Interviewer: The target is a RusA family crossover junction endodeoxyribonuclease from Acetobacterium wieringae: MSDSIRFSIPGPPMGKGQTRLSKGGFDFTPEHILDYENRVKNVCIEKCQQRQANYGGQVAVDITAFYAIPSSCSEKKQAEIRNGARPVKKPDLDNIAKIILDALNHVAWQDDKQVVCMVLTKKYAAVPCVSVGVHYLE

The starting design is a 65-residue minibinder: MKMTLSEVDELFFKLMVIANDETMKIAKEEGLSVEEAVKIGMKVLEKLDEMEKELEEIVIEEMKQ

Modelled complex:
Amino acid sequence: MSDSIRFSIPGPPMGKGQTRLSKGGFDFTPEHILDYENRVKNVCIEKCQQRQANYGGQVAVDITAFYAIPSSCSEKKQAEIRNGARPVKKPDLDNIAKIILDALNHVAWQDDKQVVCMVLTKKYAAVPCVSVGVHYLE
Amino acid sequence: MKMTLSEVDELFFKLMVIANDETMKIAKEEGLSVEEAVKIGMKVLEKLDEMEKELEEIVIEEMKQ
């Protein structure tokens, strides 16, 4: 029946990179990362209701990260952004992909090894969010 | 031809992008601040979300028939 789902995670794009150790001395996932991952999971689960998909097959994923237009930049910079200039800023696309793919294991698919194609895009937007398209190829 | 849920998803993604781009263009033309443009953009996106949910419900109901 359904061969794809699409959903948006509200708020500024977030990334999951290499975590430096705290003064407490061992690895942990910061609470704000866990909260974001849980938001991603919940948005996806809500969207998957009444949908049918082969969660065990090949999957293509597209991720479009919409960054907020800075209110403090020059009028010239804002005009460049409206004319299609892309964000040259953190978080990096690979870190964004990592947090999204980690959050979607056992939710949109069984294991992210199933992702055989991935398209990652940065854009500016008036309202920041991350749009995720999951395409079930089988 | 019947619309699928996947087609609804992609339609409203396109509409969201168009609404964002056009809101920024209009804000420039009318001399609105970034803050004013964001408020307008949020209201437009809220209406698009409502419309998307309504169309999804129609498509789901048609799938039961």

Where do they meet?

Designer: Every structure and binding effect described here is computed, not measured. The binder's first helix runs along target strands bearing Ser4, Arg6, Phe66 and Ser131, and reaches Ile69 and Arg82. Both binder helices meet the target's loop around Ala126, and acidic binder residues pair with the target's Lys47 and Arg51. Each trial is compared with the parent sequence, the best design so far.

Interviewer: What happens with methionine 16 to arginine and valine 38 to glutamine in the binder?

Designer: It ranks about level, so the parent sequence stays. In helix 1, Met16 rests against the target's Phe66, whereas arginine finds no lasting partner. In helix 2, Val38 meets the target's Ala126, while glutamine only grazes that loop. Neither original contact seems decisive here.

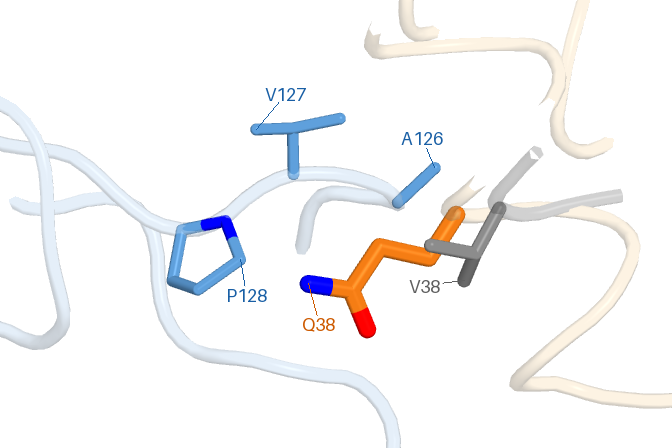
Valine 38 to glutamine, with the old side chain gray, the new one orange, and target Ala126, Val127 and Pro128 blue. In every panel, a dashed line is a polar contact in that particular model; the text counts only contacts that most of the models share.

Interviewer: And aspartate 21 to threonine with valine 34 to proline?

Designer: That ranks far higher and becomes the parent sequence. Asp21 has no stable contact, while threonine brushes the target's Tyr124 and Ala125. In helix 2, Val34 skims target Ile69 and Gln78, whereas proline sits against Ser71. The binder's Asn20 gains hydrogen bonds to the target backbone at Ala126 and Val127, and binder Val17 reaches target Lys123, though some contacts elsewhere go. The binder may seat better against the loop, but neither replacement can take sole credit.

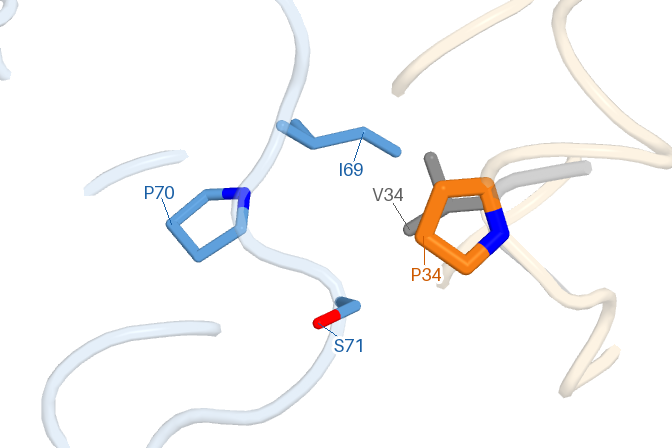
Valine 34 to proline near target Ile69, Pro70 and Ser71, with the old binder laid onto the new pose.

Interviewer: How about phenylalanine 13 to glutamate and isoleucine 60 to asparagine?

Designer: Far lower. In the parent sequence, Phe13 of helix 1 lies against the target's Arg6 and Ser131, and Ile60 of helix 2 against the target's Gln50. The variant cannot be placed reliably, so its contacts are unknown. Both replacements make a hydrophobic side chain polar, which plausibly costs packing.

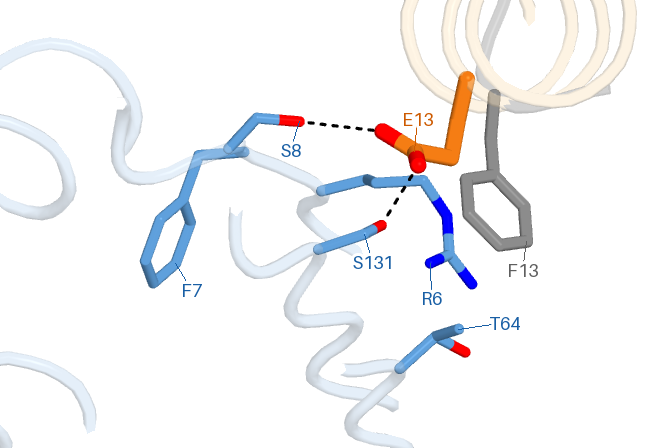
Phenylalanine 13 to glutamate, with target Arg6, Thr64 and Ser131.

Interviewer: What of valine 38 to leucine with glutamate 52 to valine?

Designer: The pair ranks much lower. Leucine settles against the target's Val127, which Val38 only brushes. However, the binder's Glu52 forms a salt bridge with target Lys47, and valine there holds on to nothing. Losing that charge pair may outweigh the added packing, although the leucine could also be at fault.

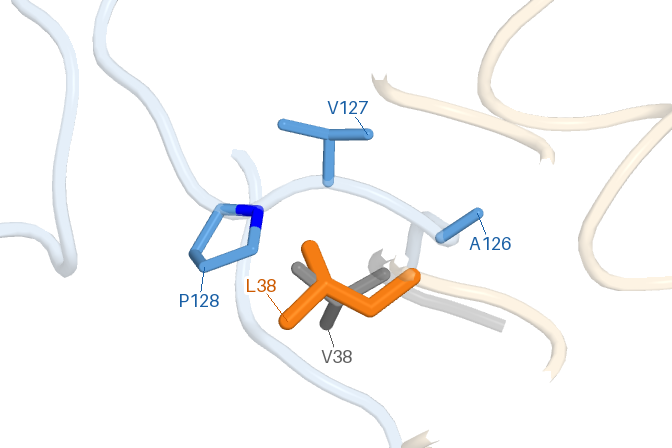
Valine 38 to leucine beside target Ala126, Val127 and Pro128.

Interviewer: And glutamate 10 to arginine with proline 34 to aspartate?

Designer: This also ranks far lower, with no dependable binding position. The binder's Glu10 pairs with target Arg6, so arginine would bring like charges together. Aspartate puts a charge where the proline ring meets target Ser71. Either could explain the drop.

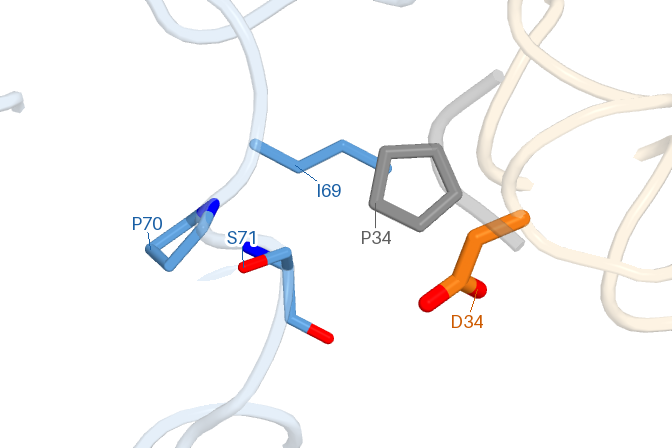
Proline 34 to aspartate near target Ile69, Pro70 and Ser71, with the variant laid onto the parent's pose.

Interviewer: What does leucine 5 to tryptophan do alone?

Designer: It ranks far lower. Both side chains, near the start of helix 1, lean on the target's Arg51, but the binder's Asp9 loses its hydrogen bond to the backbone of target Arg6. The bulky indole may shift this end of the helix enough to break a neighbor's bond.

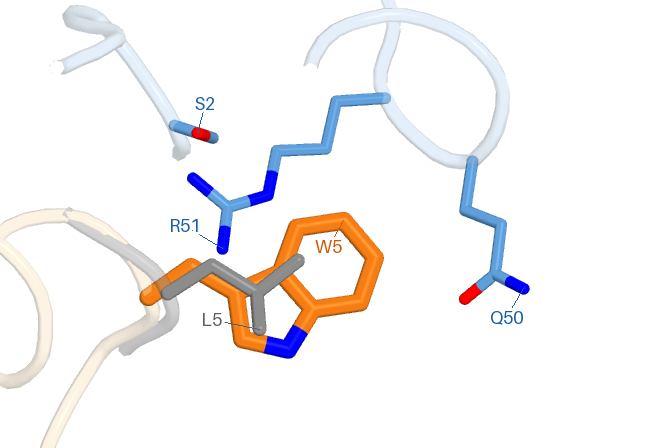
Leucine 5 to tryptophan, with target Ser2, Gln50 and Arg51.

Interviewer: How do serine 6 to methionine and isoleucine 60 to threonine fare?

Designer: They rank much lower, and the variant's placement is uncertain. The binder's Ser6 hydrogen-bonds to the target's Ser2, Asp3 and Ser4, and methionine lacks its hydroxyl. Threonine offers target Gln50 less hydrophobic surface than isoleucine does. The trial cannot separate these possible costs.

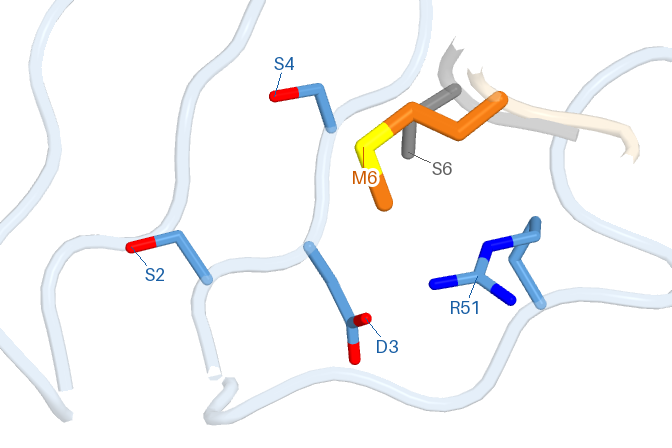
Serine 6 to methionine beside target Ser2, Asp3 and Ser4.

Interviewer: And phenylalanine 13 to lysine?

Designer: By itself, that ranks far lower. The ring's packing against target Arg6 and Ser131 is removed, and no convincing complex emerges. Lysine might repel Arg6, but the glutamate variant drops too, so loss of the aromatic ring is the simpler shared explanation.

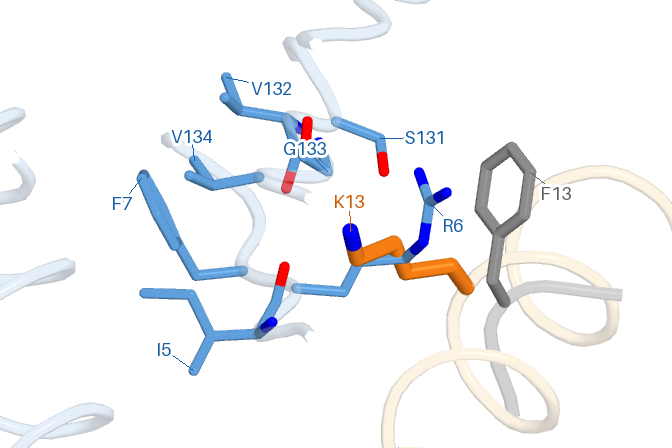
Phenylalanine 13 to lysine near target Arg6 and Ser131, with the variant overlaid on the parent's pose.

Interviewer: What about asparagine 20 to methionine plus leucine 45 to methionine?

Designer: The design ranks far lower and has no trustworthy placement. In the parent sequence, Asn20 hydrogen-bonds to the target backbone at Ala126 and Val127, while Leu45 meets that same Val127 from helix 2. Methionine cannot reproduce an amide's hydrogen bonds, a likely cost, though the change at 45 may contribute.

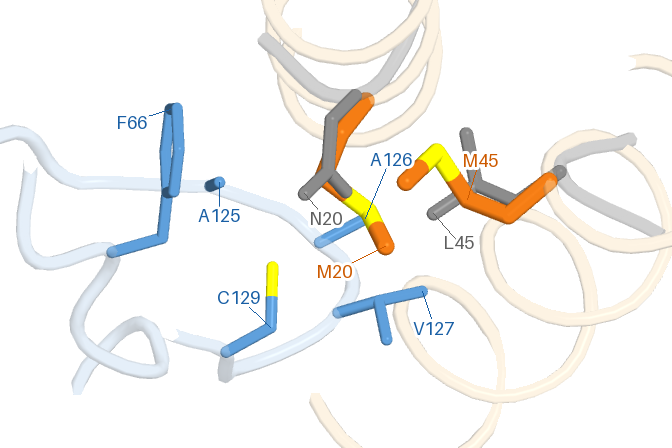
Asparagine 20 and leucine 45 to methionine near target Phe66, Ala126 and Val127, with the variant laid onto the parent's pose.

Interviewer: And lysine 28 to glutamate with valine 38 to methionine?

Designer: Far higher, and both carry forward. Late in helix 1, Lys28 touches the target's Ile69 and Gln78; glutamate keeps Ile69 and forms a salt bridge with target Arg82. Methionine lies against target Val127 and Pro128, which valine only skims. Complementary charge and longer reach could both help.

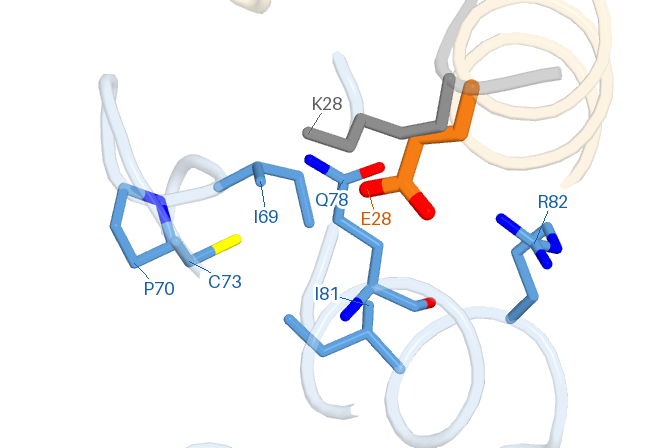
Lysine 28 to glutamate among target Ile69, Gln78, Ile81 and Arg82.

Interviewer: How does proline 34 to tyrosine compare?

Designer: It ranks lower. Proline now fits against the target's Ile69 and Ser71. Tyrosine meets target Ala68 instead, and the binder's Met38 loses target Val127. The large ring may displace this part of helix 2.

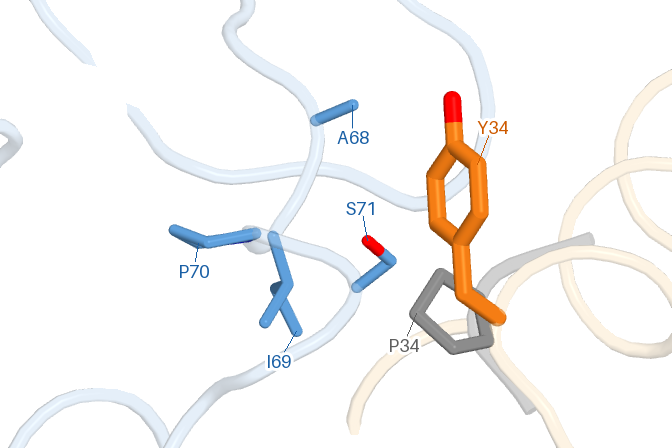
Proline 34 to tyrosine beside target Ala68, Ile69 and Ser71.

Interviewer: What about serine 6 to glutamine with phenylalanine 13 to tryptophan?

Designer: Together they rank lower. Glutamine hydrogen-bonds to target Asp3, giving up serine's bonds to target Ser4. Tryptophan keeps the packing against target Arg6 and hydrogen-bonds to Ser131, but Arg6 loses its packing with binder Asp9 and its salt bridge with binder Glu10. The larger side chains may crowd this network.

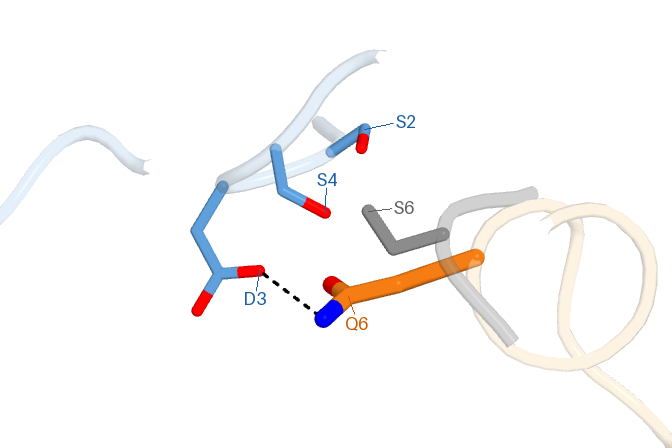
Serine 6 to glutamine, with target Ser2, Asp3 and Ser4.

Interviewer: And glutamate 56 to aspartate?

Designer: The ranking is essentially unchanged, and the parent sequence stays. Glu56 in helix 2 forms salt bridges with the target's Lys47 and Arg51, while the shorter aspartate makes no lasting contact. Those bridges apparently add little, perhaps because water competes for the charges.

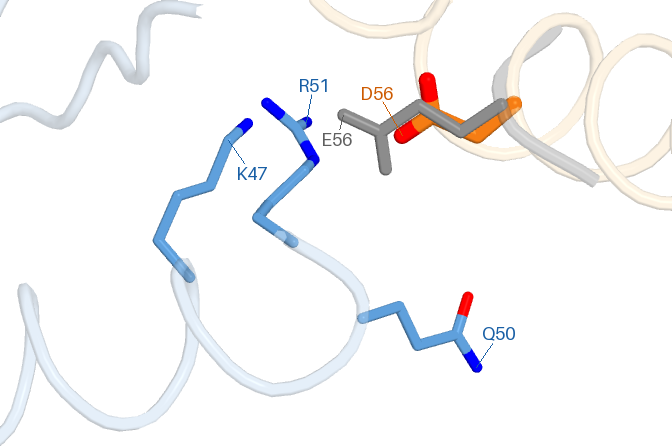
Glutamate 56 to aspartate near target Lys47, Gln50 and Arg51.

Interviewer: What does glutamate 28 to methionine do?

Designer: It ranks higher, giving a new parent sequence. The salt bridge to target Arg82 goes, but methionine still touches that residue and Ile69, and adds the target's Gln78 and Ile81. The binder's Phe13 also picks up target Thr64. A flexible nonpolar chain seems to suit this patch, with its isoleucines, better than a charge does.

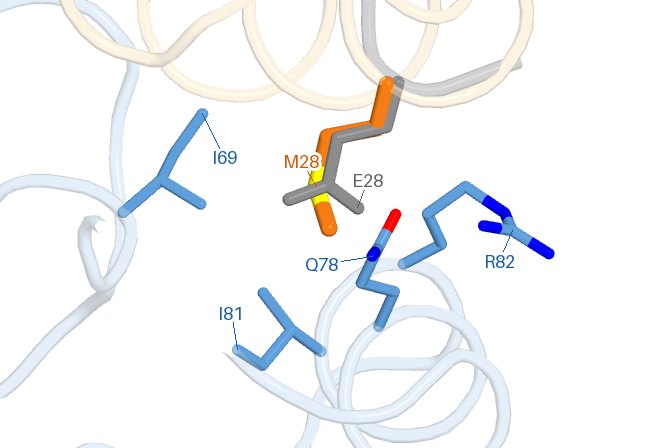
Glutamate 28 to methionine among target Ile69, Gln78, Ile81 and Arg82.

Interviewer: And phenylalanine 13 to glutamine with glycine 41 to methionine?

Designer: That ranks far lower, without a reliable complex. Glutamine removes the ring lying against target Arg6, Thr64 and Ser131. Gly41 in helix 2 just grazes target Ala126 and Val127, where methionine may lack room. The result fits the other losses of Phe13, but either replacement could be responsible.

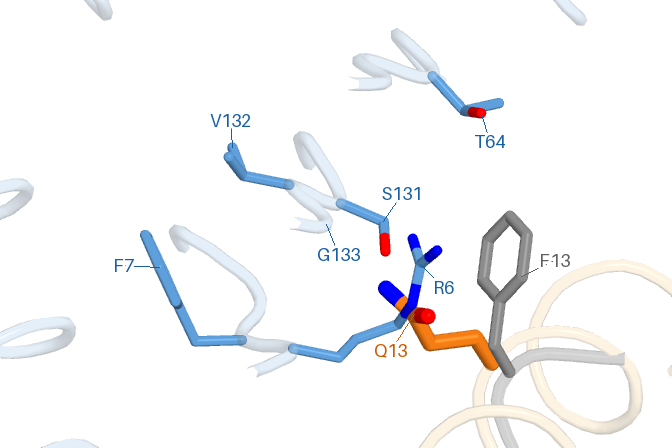
Phenylalanine 13 to glutamine near target Arg6, Thr64 and Ser131, with the variant overlaid on the parent's pose.

Interviewer: How about methionine 16 to arginine with proline 34 to leucine?

Designer: Much lower. Arginine gives up methionine's contact with target Phe66 and merely brushes Ser8. Leucine keeps target Ile69 but loses Ser71. Binder Ser6 also loses a hydrogen bond to target Ser4, and binder Phe13 parts from target Thr64. Since Arg16 is tolerated in the first trial, suspicion falls on the leucine, although the parent sequence and accompanying replacement differ there.

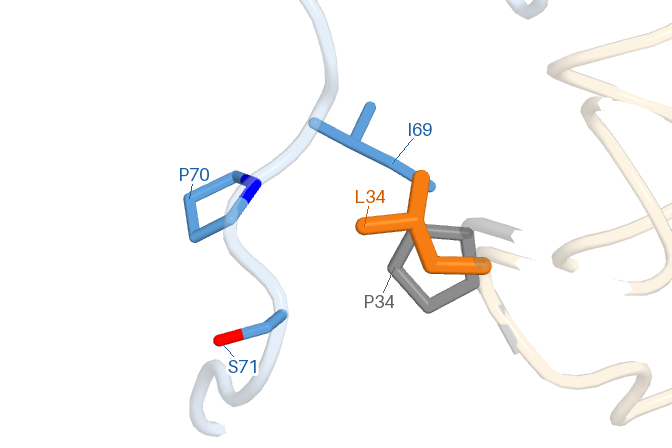
Proline 34 to leucine beside target Ile69, Pro70 and Ser71.

Interviewer: What happens with leucine 5 to histidine?

Designer: The variant ranks far lower. Leucine rests on the target's Arg51, whereas with histidine the binder has no well-defined position. Taken with the tryptophan result, this suggests that an aliphatic side chain fits here better than a rigid aromatic ring.

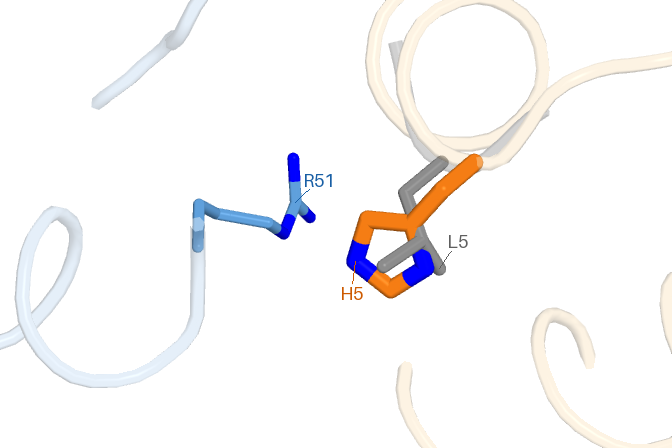
Leucine 5 to histidine beside target Arg51, with the variant laid onto the parent's pose.

Interviewer: And glutamate 10 to lysine with methionine 16 to tyrosine?

Designer: This pair ranks lower. Tyrosine keeps methionine's contact with target Phe66 and adds Cys129, and binder Ile60 gains target Gln50. Lysine, however, loses the salt bridge to target Arg6 and finds no steady substitute. Charge reversal plausibly outweighs the extra packing, though it is never tested alone.

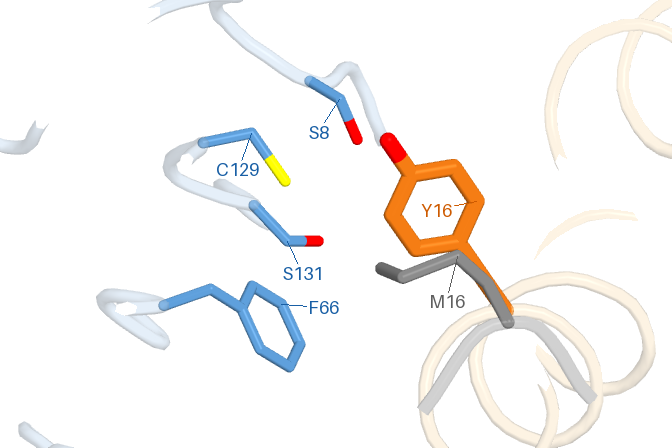
Methionine 16 to tyrosine, with target Ser8, Phe66, Cys129 and Ser131.

Interviewer: Which design is best overall?

Designer: The one carrying aspartate 21 to threonine, lysine 28 to methionine by way of glutamate, valine 34 to proline and valine 38 to methionine. It ranks far higher than the start, and its interface is predicted with confidence. Its sequence is: MKMTLSEVDELFFKLMVIANTETMKIAMEEGLSPEEAMKIGMKVLEKLDEMEKELEEIVIEEMKQ

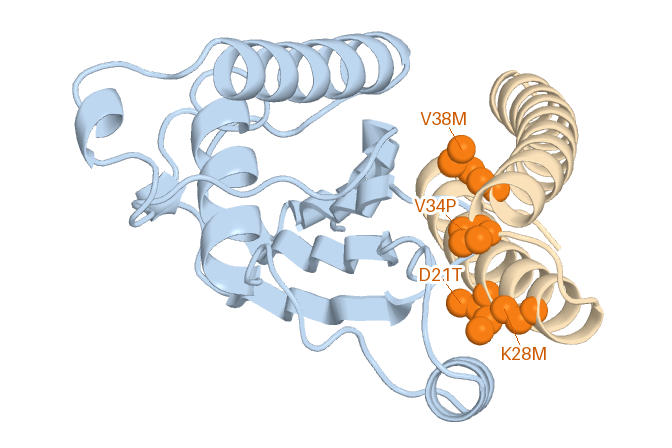
The whole final complex, with the target pale blue, the binder pale orange and side chains that differ from the start as orange spheres.

Interviewer: So what does this target want from a binder?

Designer: Along the early part of helix 1, the predictions favor keeping aliphatic Leu5 against target Arg51, and the Phe13 ring against target Arg6, Thr64 and Ser131. Single replacements support both. With less certainty, because the evidence comes from paired replacements, they favor a small hydroxyl side chain at binder position 6 for target Ser4, an acid at 10 for target Arg6, and asparagine at 20 for the target backbone at Ala126 and Val127.

At the other end, they favor methionine at 28 for the patch around target Ile69 and Ile81, and compact proline at 34 against target Ile69 and Ser71. The binder's uncharged Thr21 and long, nonpolar Met38 belong to the favored combination, though neither is tested alone.

The predictions argue against aromatic rings at binder position 5, charged or amide side chains at 13, positive charge at 10 and bulk at 34. They also suggest judging each salt bridge separately: those of binder Glu56 appear dispensable, and at position 28 broader packing ranks higher than a charge pair.